The target is a nucleotidyltransferase domain-containing protein from Bacillota, and the sequence here may be just one domain of it. The binder is a nanobody of 119 residues.

Target: MAETVYTKSELIAVLRDFSREFQIPAVYLFGSYARDEATPESDVDIVIDSRNIHGLLKFERARQYLSSRLGKLIDMISMQAIEDEKDFPYRKSFMLSYLKDRVKIDV

Starting nanobody: EVQLVESGGGVVQPGGSLRLSCAASGSISDKYLMAWYRQAPGKQRELVALIDEDGYTLSADSVKGRFTISRVNAKDTVYLQMNSLRPEDTALYYCYMLQEIGDPIYSYWGQGTLVTVSS

Predicted starting complex, target first:
């Protein structure tokens, strides 16, 4: 049973290993973990630069790898998708919250 | 934008069968992967099966030989045929999709359909 609430330091360590494993040049944490509001039931929410992840199976395997390491559901969003949709009306609320709250992981 | 609609969940006795379906609608590319995840009470959401853009399939060891993911001629709908169901298969089953439009990769979750296996 995953009752853990990780600290940002703990997440940073795991996210650095993840970044090296999948050659991810940039990772941003957002959501409840970035706001210091996480509970044991919280997902880990990240945006990744997916330029070096080729193919949909590899993207899914990367998400599963991280999920397995943390024992948490990972909401993983491609930075490229955010850039493509950043000006869409339905994305305004998400973009404001994400840009306000995000934490860049030094990878 | 993409919407995923699951159907086919229900209550079934041990040893029974169910077929789940997930229809994707909206802006669907020709490069997508679809998967079924499940989450039982108190457990982590776990992959059940996936089918990628080339038709490659993968299933969790716990369901191997009992569950089959498939995609028919209409590539925007996937099925999960669940045979020899057991009480531990009781869970909320989620449809999941990744698609590639140009370089960007987009992900989507459905709302889930409940499967209950009870004696």
């Amino acid at each position: 049973m995953a009752e853990t609430v990780y600290t940002k330091s703990e997440l940073i360590a795991v996210l650095r290993d993840f970044s090296r494993e999948f050659q991810i040049p940039a990772v941003y944490l957002f959501g409840s973990y970035a706001r210091d509001e996480a509970t044991p039931e919280s997902d880990v929410d990240i945006v990744i630069d997916s330029r070096n992840i080729h193919g949909l199976l590899k993207f899914e395997r990367a998400r599963q790898y991280l999920s397995s390491r943390l024992g948490k559901l990972i909401d993983m969003i491609s930075m490229q998708a955010i850039e493509d949709e950043k000006d869409f009306p339905y994305r305004k609320s998400f973009m404001l919250s994400y840009l306000k709250d995000r934490v860049k992981i030094d990878v | 934008e993409v919407q995923l609609v699951e159907s086919g969940g229900g209550v079934v006795q041990p040893g029974g069968s169910l077929r789940l379906s997930c229809a994707a609608s909206g802006s669907i590319s020709d490069k997508y992967l679809m998967a079924w995840y499940r989450q039982a009470p108190g457990k982590q959401r776990e992959l059940v099966a996936l089918i990628d853009e080339d038709g490659y399939t993968l299933s969790a060891d716990s369901v191997k030989g009992r569950f089959t993911i498939s995609r028919v001629n209409a590539k925007d709908t996937v099925y999960l045929q669940m045979n020899s169901l057991r009480p531990e298969d009781t869970a909320l089953y989620y449809c999941y999709m990744l698609q590639e439009i140009g370089d960007p990769i987009y992900s989507y979750w459905g709302q889930g359909t409940l499967v209950t296996v009870s004696s």

The site spans helices, strands and loops of the target. One helix presents hydrophobic Leu56, Leu57 and Phe59 beside polar Glu60, Arg63 and Gln64. Elsewhere are Leu73 in a loop, a strand running from Asp75 to Ser78, and a helical patch of Gln80, Ala81, Asp84 and Glu85. Residues are numbered sequentially along each chain, without an antibody numbering scheme.

All structures here are models, so every effect on binding is a prediction. Each variant is built on and compared with the best design so far, called the template.

## Positions 52 and 107

Asp52→Phe in CDR2 and Ser107→Asp in CDR3 together score far below the starting design. The original residues only graze the target, at Leu57 and Met76 respectively. The variant has no reliably modelled binding position, so the contacts cannot show whether the added bulk or the added charge is responsible.

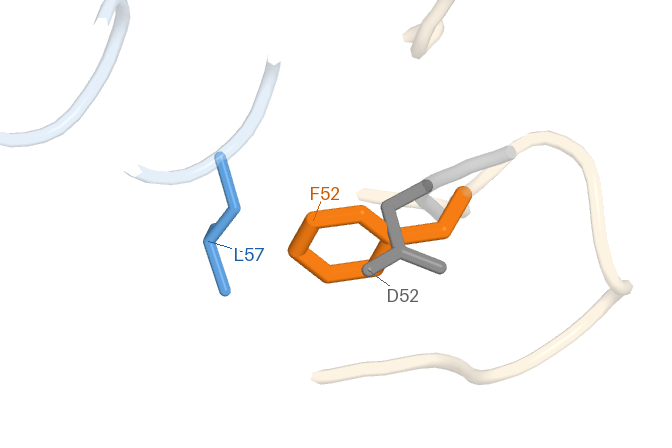
Asp52→Phe near target Leu57, with the variant laid onto the earlier pose; the old side chain is gray, the new one orange and target residues blue. These views use one predicted model apiece and draw its polar contacts as dashes; the text follows the consensus of the predictions, so the two can differ.

## Positions 56 and 105

Tyr56→Ile in CDR2, paired with Ile105→Leu in CDR3, is predicted to impair binding. The tyrosine lies against target Leu57, whereas isoleucine finds no consistent partner. Leu105 keeps target Phe59 but loses Leu56, and binder Leu98 slips off target Glu60. Both replacements are hydrophobic, which suggests that shape matters here as well as greasiness.

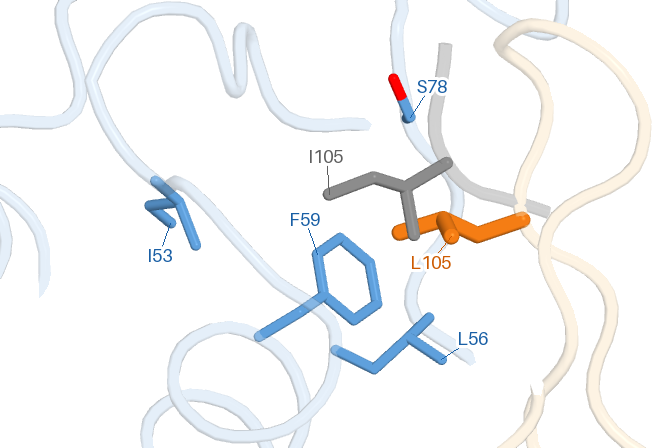
Ile105→Leu with target Ile53, Leu56, Phe59 and Ser78.

## Position 104

The predicted effect of Pro104→Ala in CDR3 is positive, and this variant becomes the template. Alanine keeps proline's contacts with target Gln80 and Ala81 but gives up Asp84. Two hydrogen bonds appear, from binder Glu53 to the backbone of target Leu56, and from the backbone of binder Ile105 to target Ser78. Binder Glu1 and Tyr106 lose theirs to target Tyr90 and Asp84. Removing the rigid proline ring may let the loop settle better against the strand.

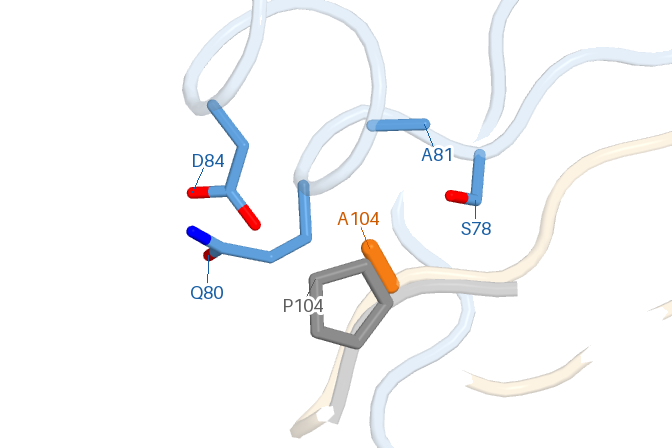
Pro104→Ala with target Ser78, Gln80, Ala81 and Asp84.

## Positions 104 and 106

With Ala104→Val and Tyr106→Pro, the design scores below the template. Valine touches target Ala81 but no longer Gln80, and proline trades tyrosine's contacts with target Ala81 and Glu85 for a brush with Arg91. The hydrogen bond to target Ser78 disappears. Binder Asp103 gains a backbone bond with target Ala81 but also approaches the like-charged Asp84, so the altered loop seems to fit less well overall.

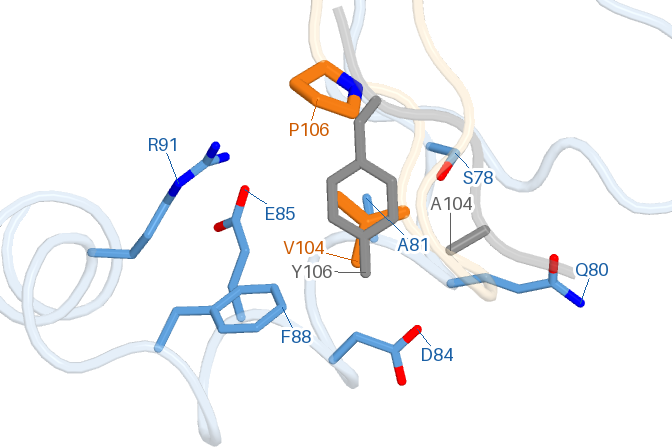
Ala104→Val and Tyr106→Pro with target Ser78, Gln80, Ala81, Asp84, Glu85, Phe88 and Arg91.

## Positions 33 and 52

Leu33→Ile in CDR1 and Asp52→Trp are jointly predicted to be very harmful. Position 33 shifts from target Leu56 and Leu57 to Leu56 and Glu60. Tryptophan now rests on target Leu57, and binder Glu100 reaches Leu56. However, binder Leu50 loses target Leu57 and binder Glu53 loses its hold on Leu56, suggesting that the new contacts displace more useful ones.

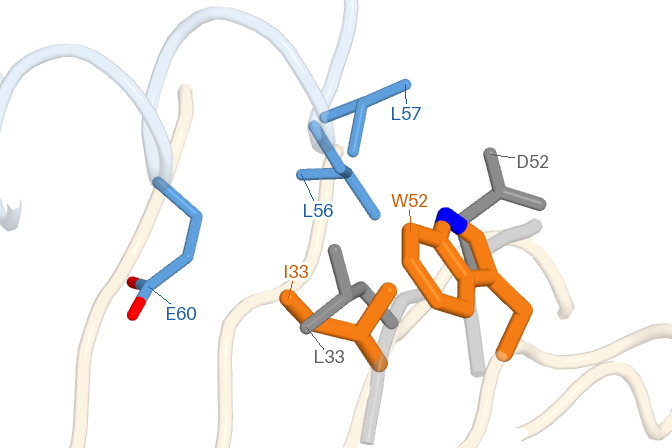
Leu33→Ile and Asp52→Trp with target Leu56, Leu57 and Glu60.

## Positions 100 and 105

Glu100→Gln and Ile105→Val, both in CDR3, are predicted to improve binding, and both enter the template. The contacts do not explain the gain. Position 100 still only skims target Leu56, while valine preserves the contacts with target Leu56 and Phe59 and the hydrogen bond to Ser78. Removing a charge near a hydrophobic patch could help, as could a slightly smaller branched side chain.

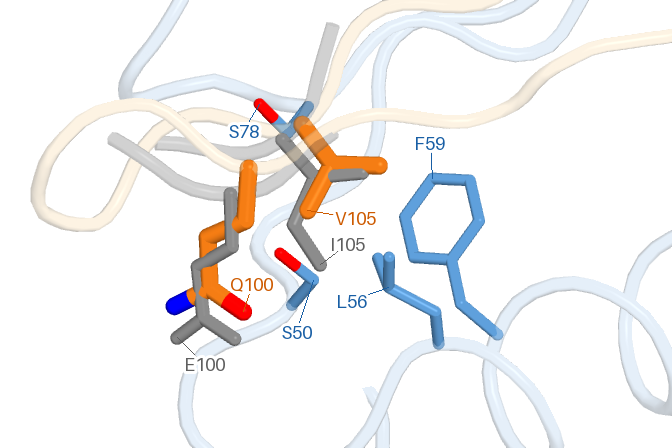
Ile105→Val and Glu100→Gln with target Ser50, Leu56, Phe59 and Ser78.

## Positions 53 and 103

Glu53→Val in CDR2 with Asp103→His in CDR3 scores far below the template. Glutamate both touches target Leu56 and hydrogen-bonds to its backbone; valine, short and nonpolar, does neither. Histidine retains aspartate's contact with target Gln80, and binder Gln100 gains one with Leu56. The visible loss is at position 53, though the histidine may contribute.

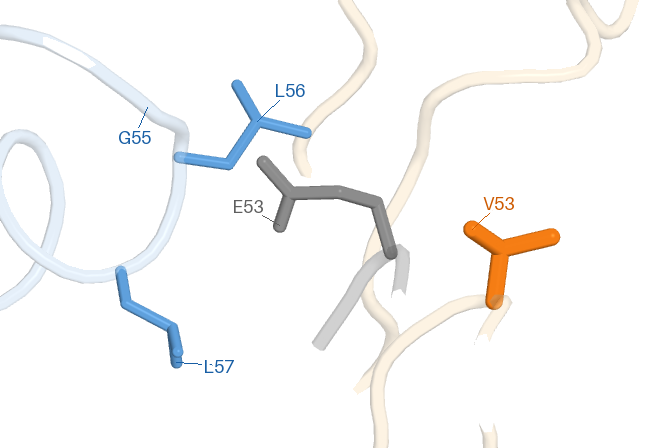
Glu53→Val with target Gly55, Leu56 and Leu57.

## Positions 58 and 96

Combining Leu58→Ile in CDR2 with Tyr96→Gln in CDR3 has a strongly negative predicted effect. Position 58 moves from the edge of target Arg61 into contact with Leu57. Tyr96 lies against target Glu60 and Arg63 and hydrogen-bonds to both, while glutamine keeps only the bond to Glu60. A flexible amide is probably a poor substitute for a broad ring with a polar tip.

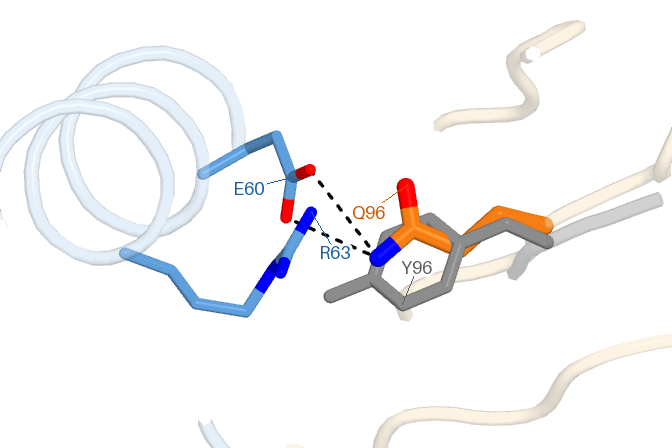
Tyr96→Gln with target Glu60 and Arg63.

## Positions 33 and 103

Leu33→Pro and Asp103→Ser are together predicted to impair binding severely. Proline keeps target Leu56 but loses Leu57, and the whole nanobody shifts. Ser103 retains target Gln80 and reaches Ser50 and Arg51, and a few contacts form on target Leu56 and Glu60. These apparently fail to offset losses in the framework, where binder Tyr37 stops hydrogen-bonding to target Arg63 and Gln64, and binder Gln44 leaves target Gly71.

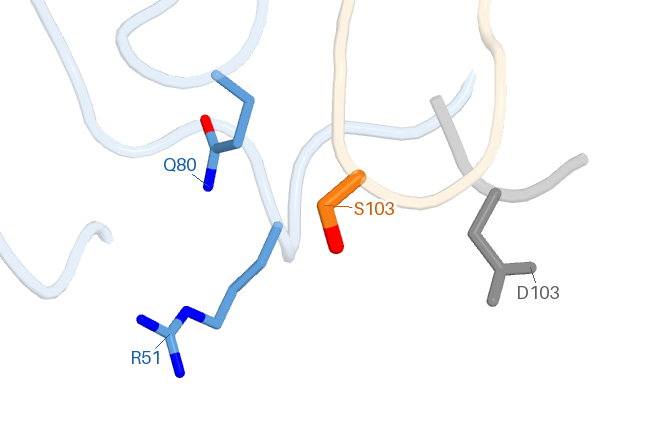
Asp103→Ser with target Arg51 and Gln80, the old binder laid onto the new pose.

## Positions 53 and 106

A variant carrying Glu53→Phe and Tyr106→Met scores below the template. Phenylalanine cannot supply glutamate's hydrogen bond to target Leu56 and finds no stable contact. Methionine keeps target Ala81 but drops Glu85, which the current template's tyrosine both touches and hydrogen-bonds. Binder Gln100 gains target Leu56 and binder Val105 adds a backbone bond with Ser78, seemingly too little to replace two polar anchors.

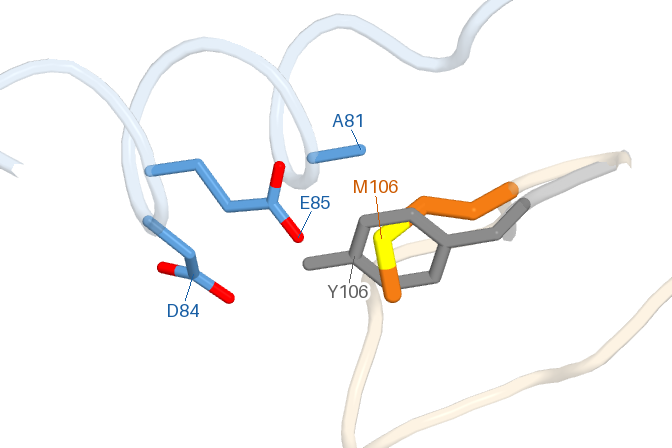
Tyr106→Met with target Ala81, Asp84 and Glu85.

## Position 105

Val105→Gly, on its own, is predicted to be very harmful. Valine sits against target Leu56 and Phe59 while its backbone bonds to Ser78. Glycine merely brushes Ser78, although binder Gln100 gains contact with target Leu56. The valine side chain probably both covers the hydrophobic patch and steadies the loop's backbone.

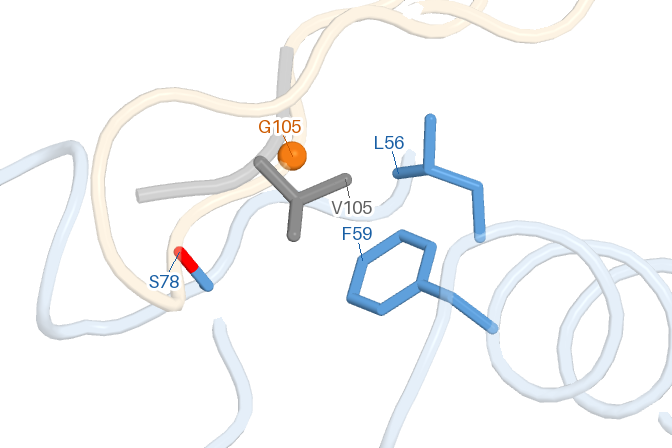
Val105→Gly with target Leu56, Phe59 and Ser78.

## Positions 106 and 107

Tyr106→Arg with Ser107→Phe scores above the template, and both changes are carried forward. Arginine gives up target Ala81 but lies along Ile77 and Glu85, forming a salt bridge with the glutamate despite the like charge of target Arg91 nearby. Where serine only skimmed target Asp75 and Met76, phenylalanine covers both, plus Ile77. Binder Val105 adds a backbone bond with target Ser78, and binder Gln100 settles on Leu56. Charge pairing and fuller coverage of the strand could each contribute.

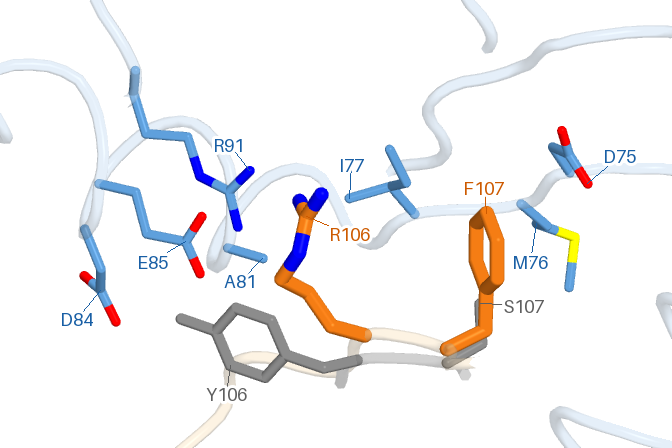
Tyr106→Arg and Ser107→Phe with target Asp75, Met76, Ile77, Ala81, Asp84, Glu85 and Arg91.

## Positions 32 and 96

The predicted effect of Tyr32→Trp in CDR1 plus Tyr96→Asn is strongly negative. Either ring at position 32 hardly reaches target Leu56. Asparagine keeps only a hydrogen bond to target Arg63, losing Glu60 and the ring's close fit. Binder Leu33 gains target Leu57, but binder Leu98, Phe107 and Trp109 lose target Leu56, Ile77 and Leu73 respectively. Tyr96 may therefore help seat its neighbors.

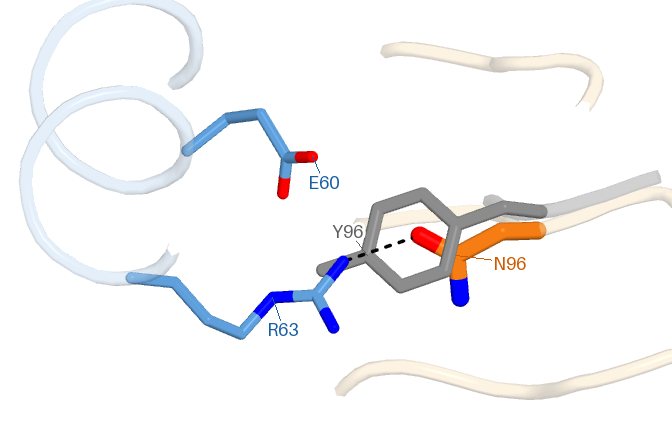
Tyr96→Asn with target Glu60 and Arg63.

## Position 96

Tyr96→Lys alone is predicted to impair binding. Lysine touches target Glu60 and forms a salt bridge with it, but brings positive charge close to Arg63. Binder Arg106 and Phe107 both lose target Ile77, while binder Leu33 gains Leu57. Facing an acid and a base side by side, neutral tyrosine can bond to both, which likely explains its advantage.

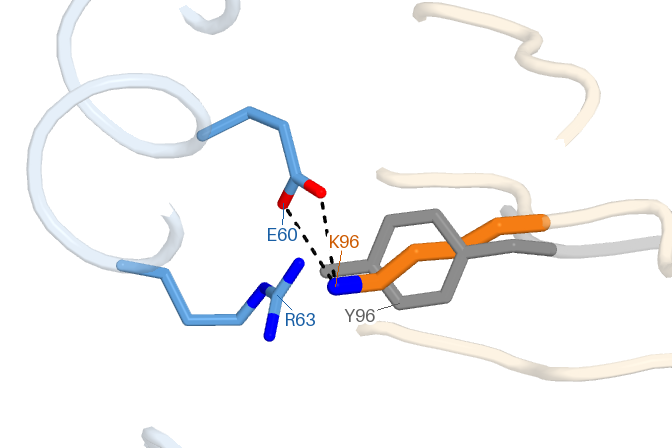
Tyr96→Lys with target Glu60 and Arg63.

## Positions 98 and 105

With Leu98→Met in CDR3 and Val105→Trp, the design scores far below the template. Both original residues sit on target Leu56 and Phe59, with Leu98 also touching Glu60 and Val105 bonding to Ser78. The variant's placement is too uncertain to give new contacts. Tryptophan may be too large for this shared space, but its effect cannot be separated from methionine's.

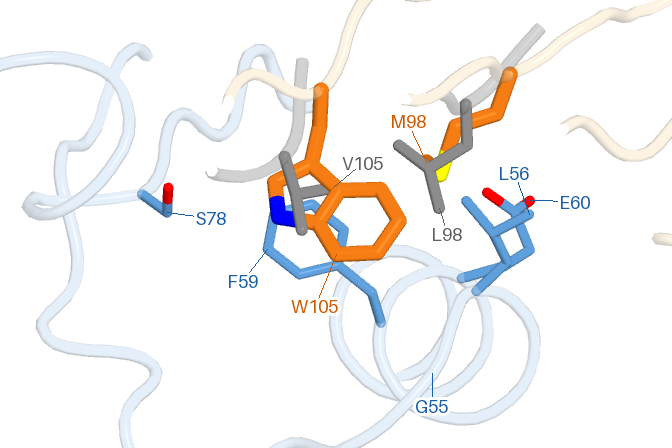
Val105→Trp and Leu98→Met with target Gly55, Leu56, Phe59, Glu60 and Ser78.

## Positions 96 and 107

Tyr96→Phe together with Phe107→Val is predicted to be harmful. Phe96 still lies against target Glu60 and Arg63 but, lacking the hydroxyl, bonds to neither. Val107 loses target Ile77 and only grazes Arg63, Asp75 and Met76, and binder Trp109 comes away from target Leu73. Either the missing hydrogen bonds or the thinner coverage of the strand could account for the decline.

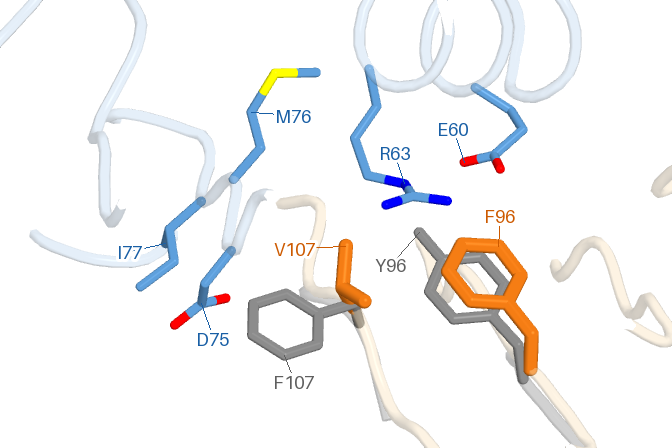
Tyr96→Phe and Phe107→Val with target Glu60, Arg63, Asp75, Met76 and Ile77.

## Positions 33 and 98

Leu33→Ala and Leu98→His have a large negative predicted effect. In the template both leucines meet target Leu56, and Leu98 extends to Phe59 and Glu60. No dependable complex emerges for the variant. Shrinking one leucine and making the other polar plausibly leaves the hydrophobic patch poorly covered.

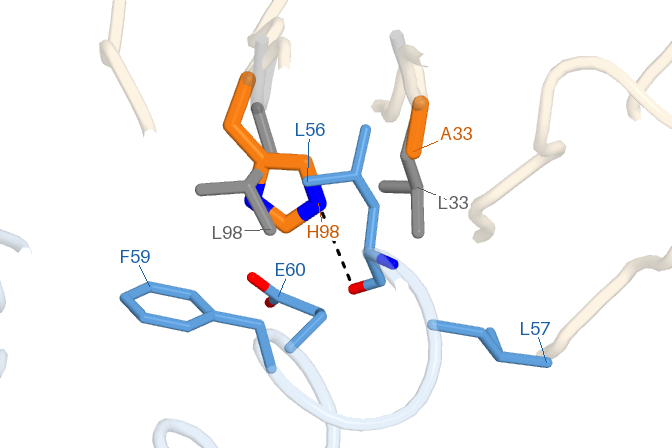
Leu98→His and Leu33→Ala with target Leu56, Leu57, Phe59 and Glu60.

## What the target wants

The best design carries Glu100→Gln, Pro104→Ala, Ile105→Val, Tyr106→Arg and Ser107→Phe, all in CDR3. It scores far above the starting nanobody, with a confidently modelled interface.

Final nanobody: EVQLVESGGGVVQPGGSLRLSCAASGSISDKYLMAWYRQAPGKQRELVALIDEDGYTLSADSVKGRFTISRVNAKDTVYLQMNSLRPEDTALYYCYMLQQIGDAVRFYWGQGTLVTVSS

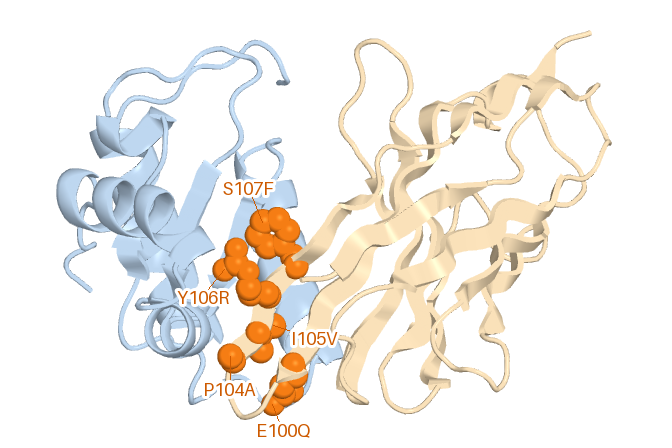
The final complex, with the target pale blue, the binder pale orange and side chains that differ from the start as orange spheres.

The predictions favor well-fitted aliphatic side chains over target Leu56 and Phe59, supplied by binder Leu98 and Val105, with Leu33 also on Leu56. Beside them, binder Leu50 and Tyr56 cover target Leu57, and binder Glu53 bonds to the target backbone. Target Glu60 and Arg63 are best served by a neutral ring that can hydrogen-bond to both, binder Tyr96, supported by Tyr37 from the framework.

Along the target's strand and the following helix, the favored combination is a small alanine at binder position 104, backbone bonds from 105 to target Ser78, a positive side chain at 106 for target Glu85, and a large aromatic at 107 over target Asp75 to Ile77.

The clearest things to avoid are glycine at binder position 105 and lysine at 96, each predicted to be harmful alone. Evidence from paired changes also argues against bulky aromatics at 52, nonpolar residues at 53, amides at 96, and replacing the leucines at 33 and 98.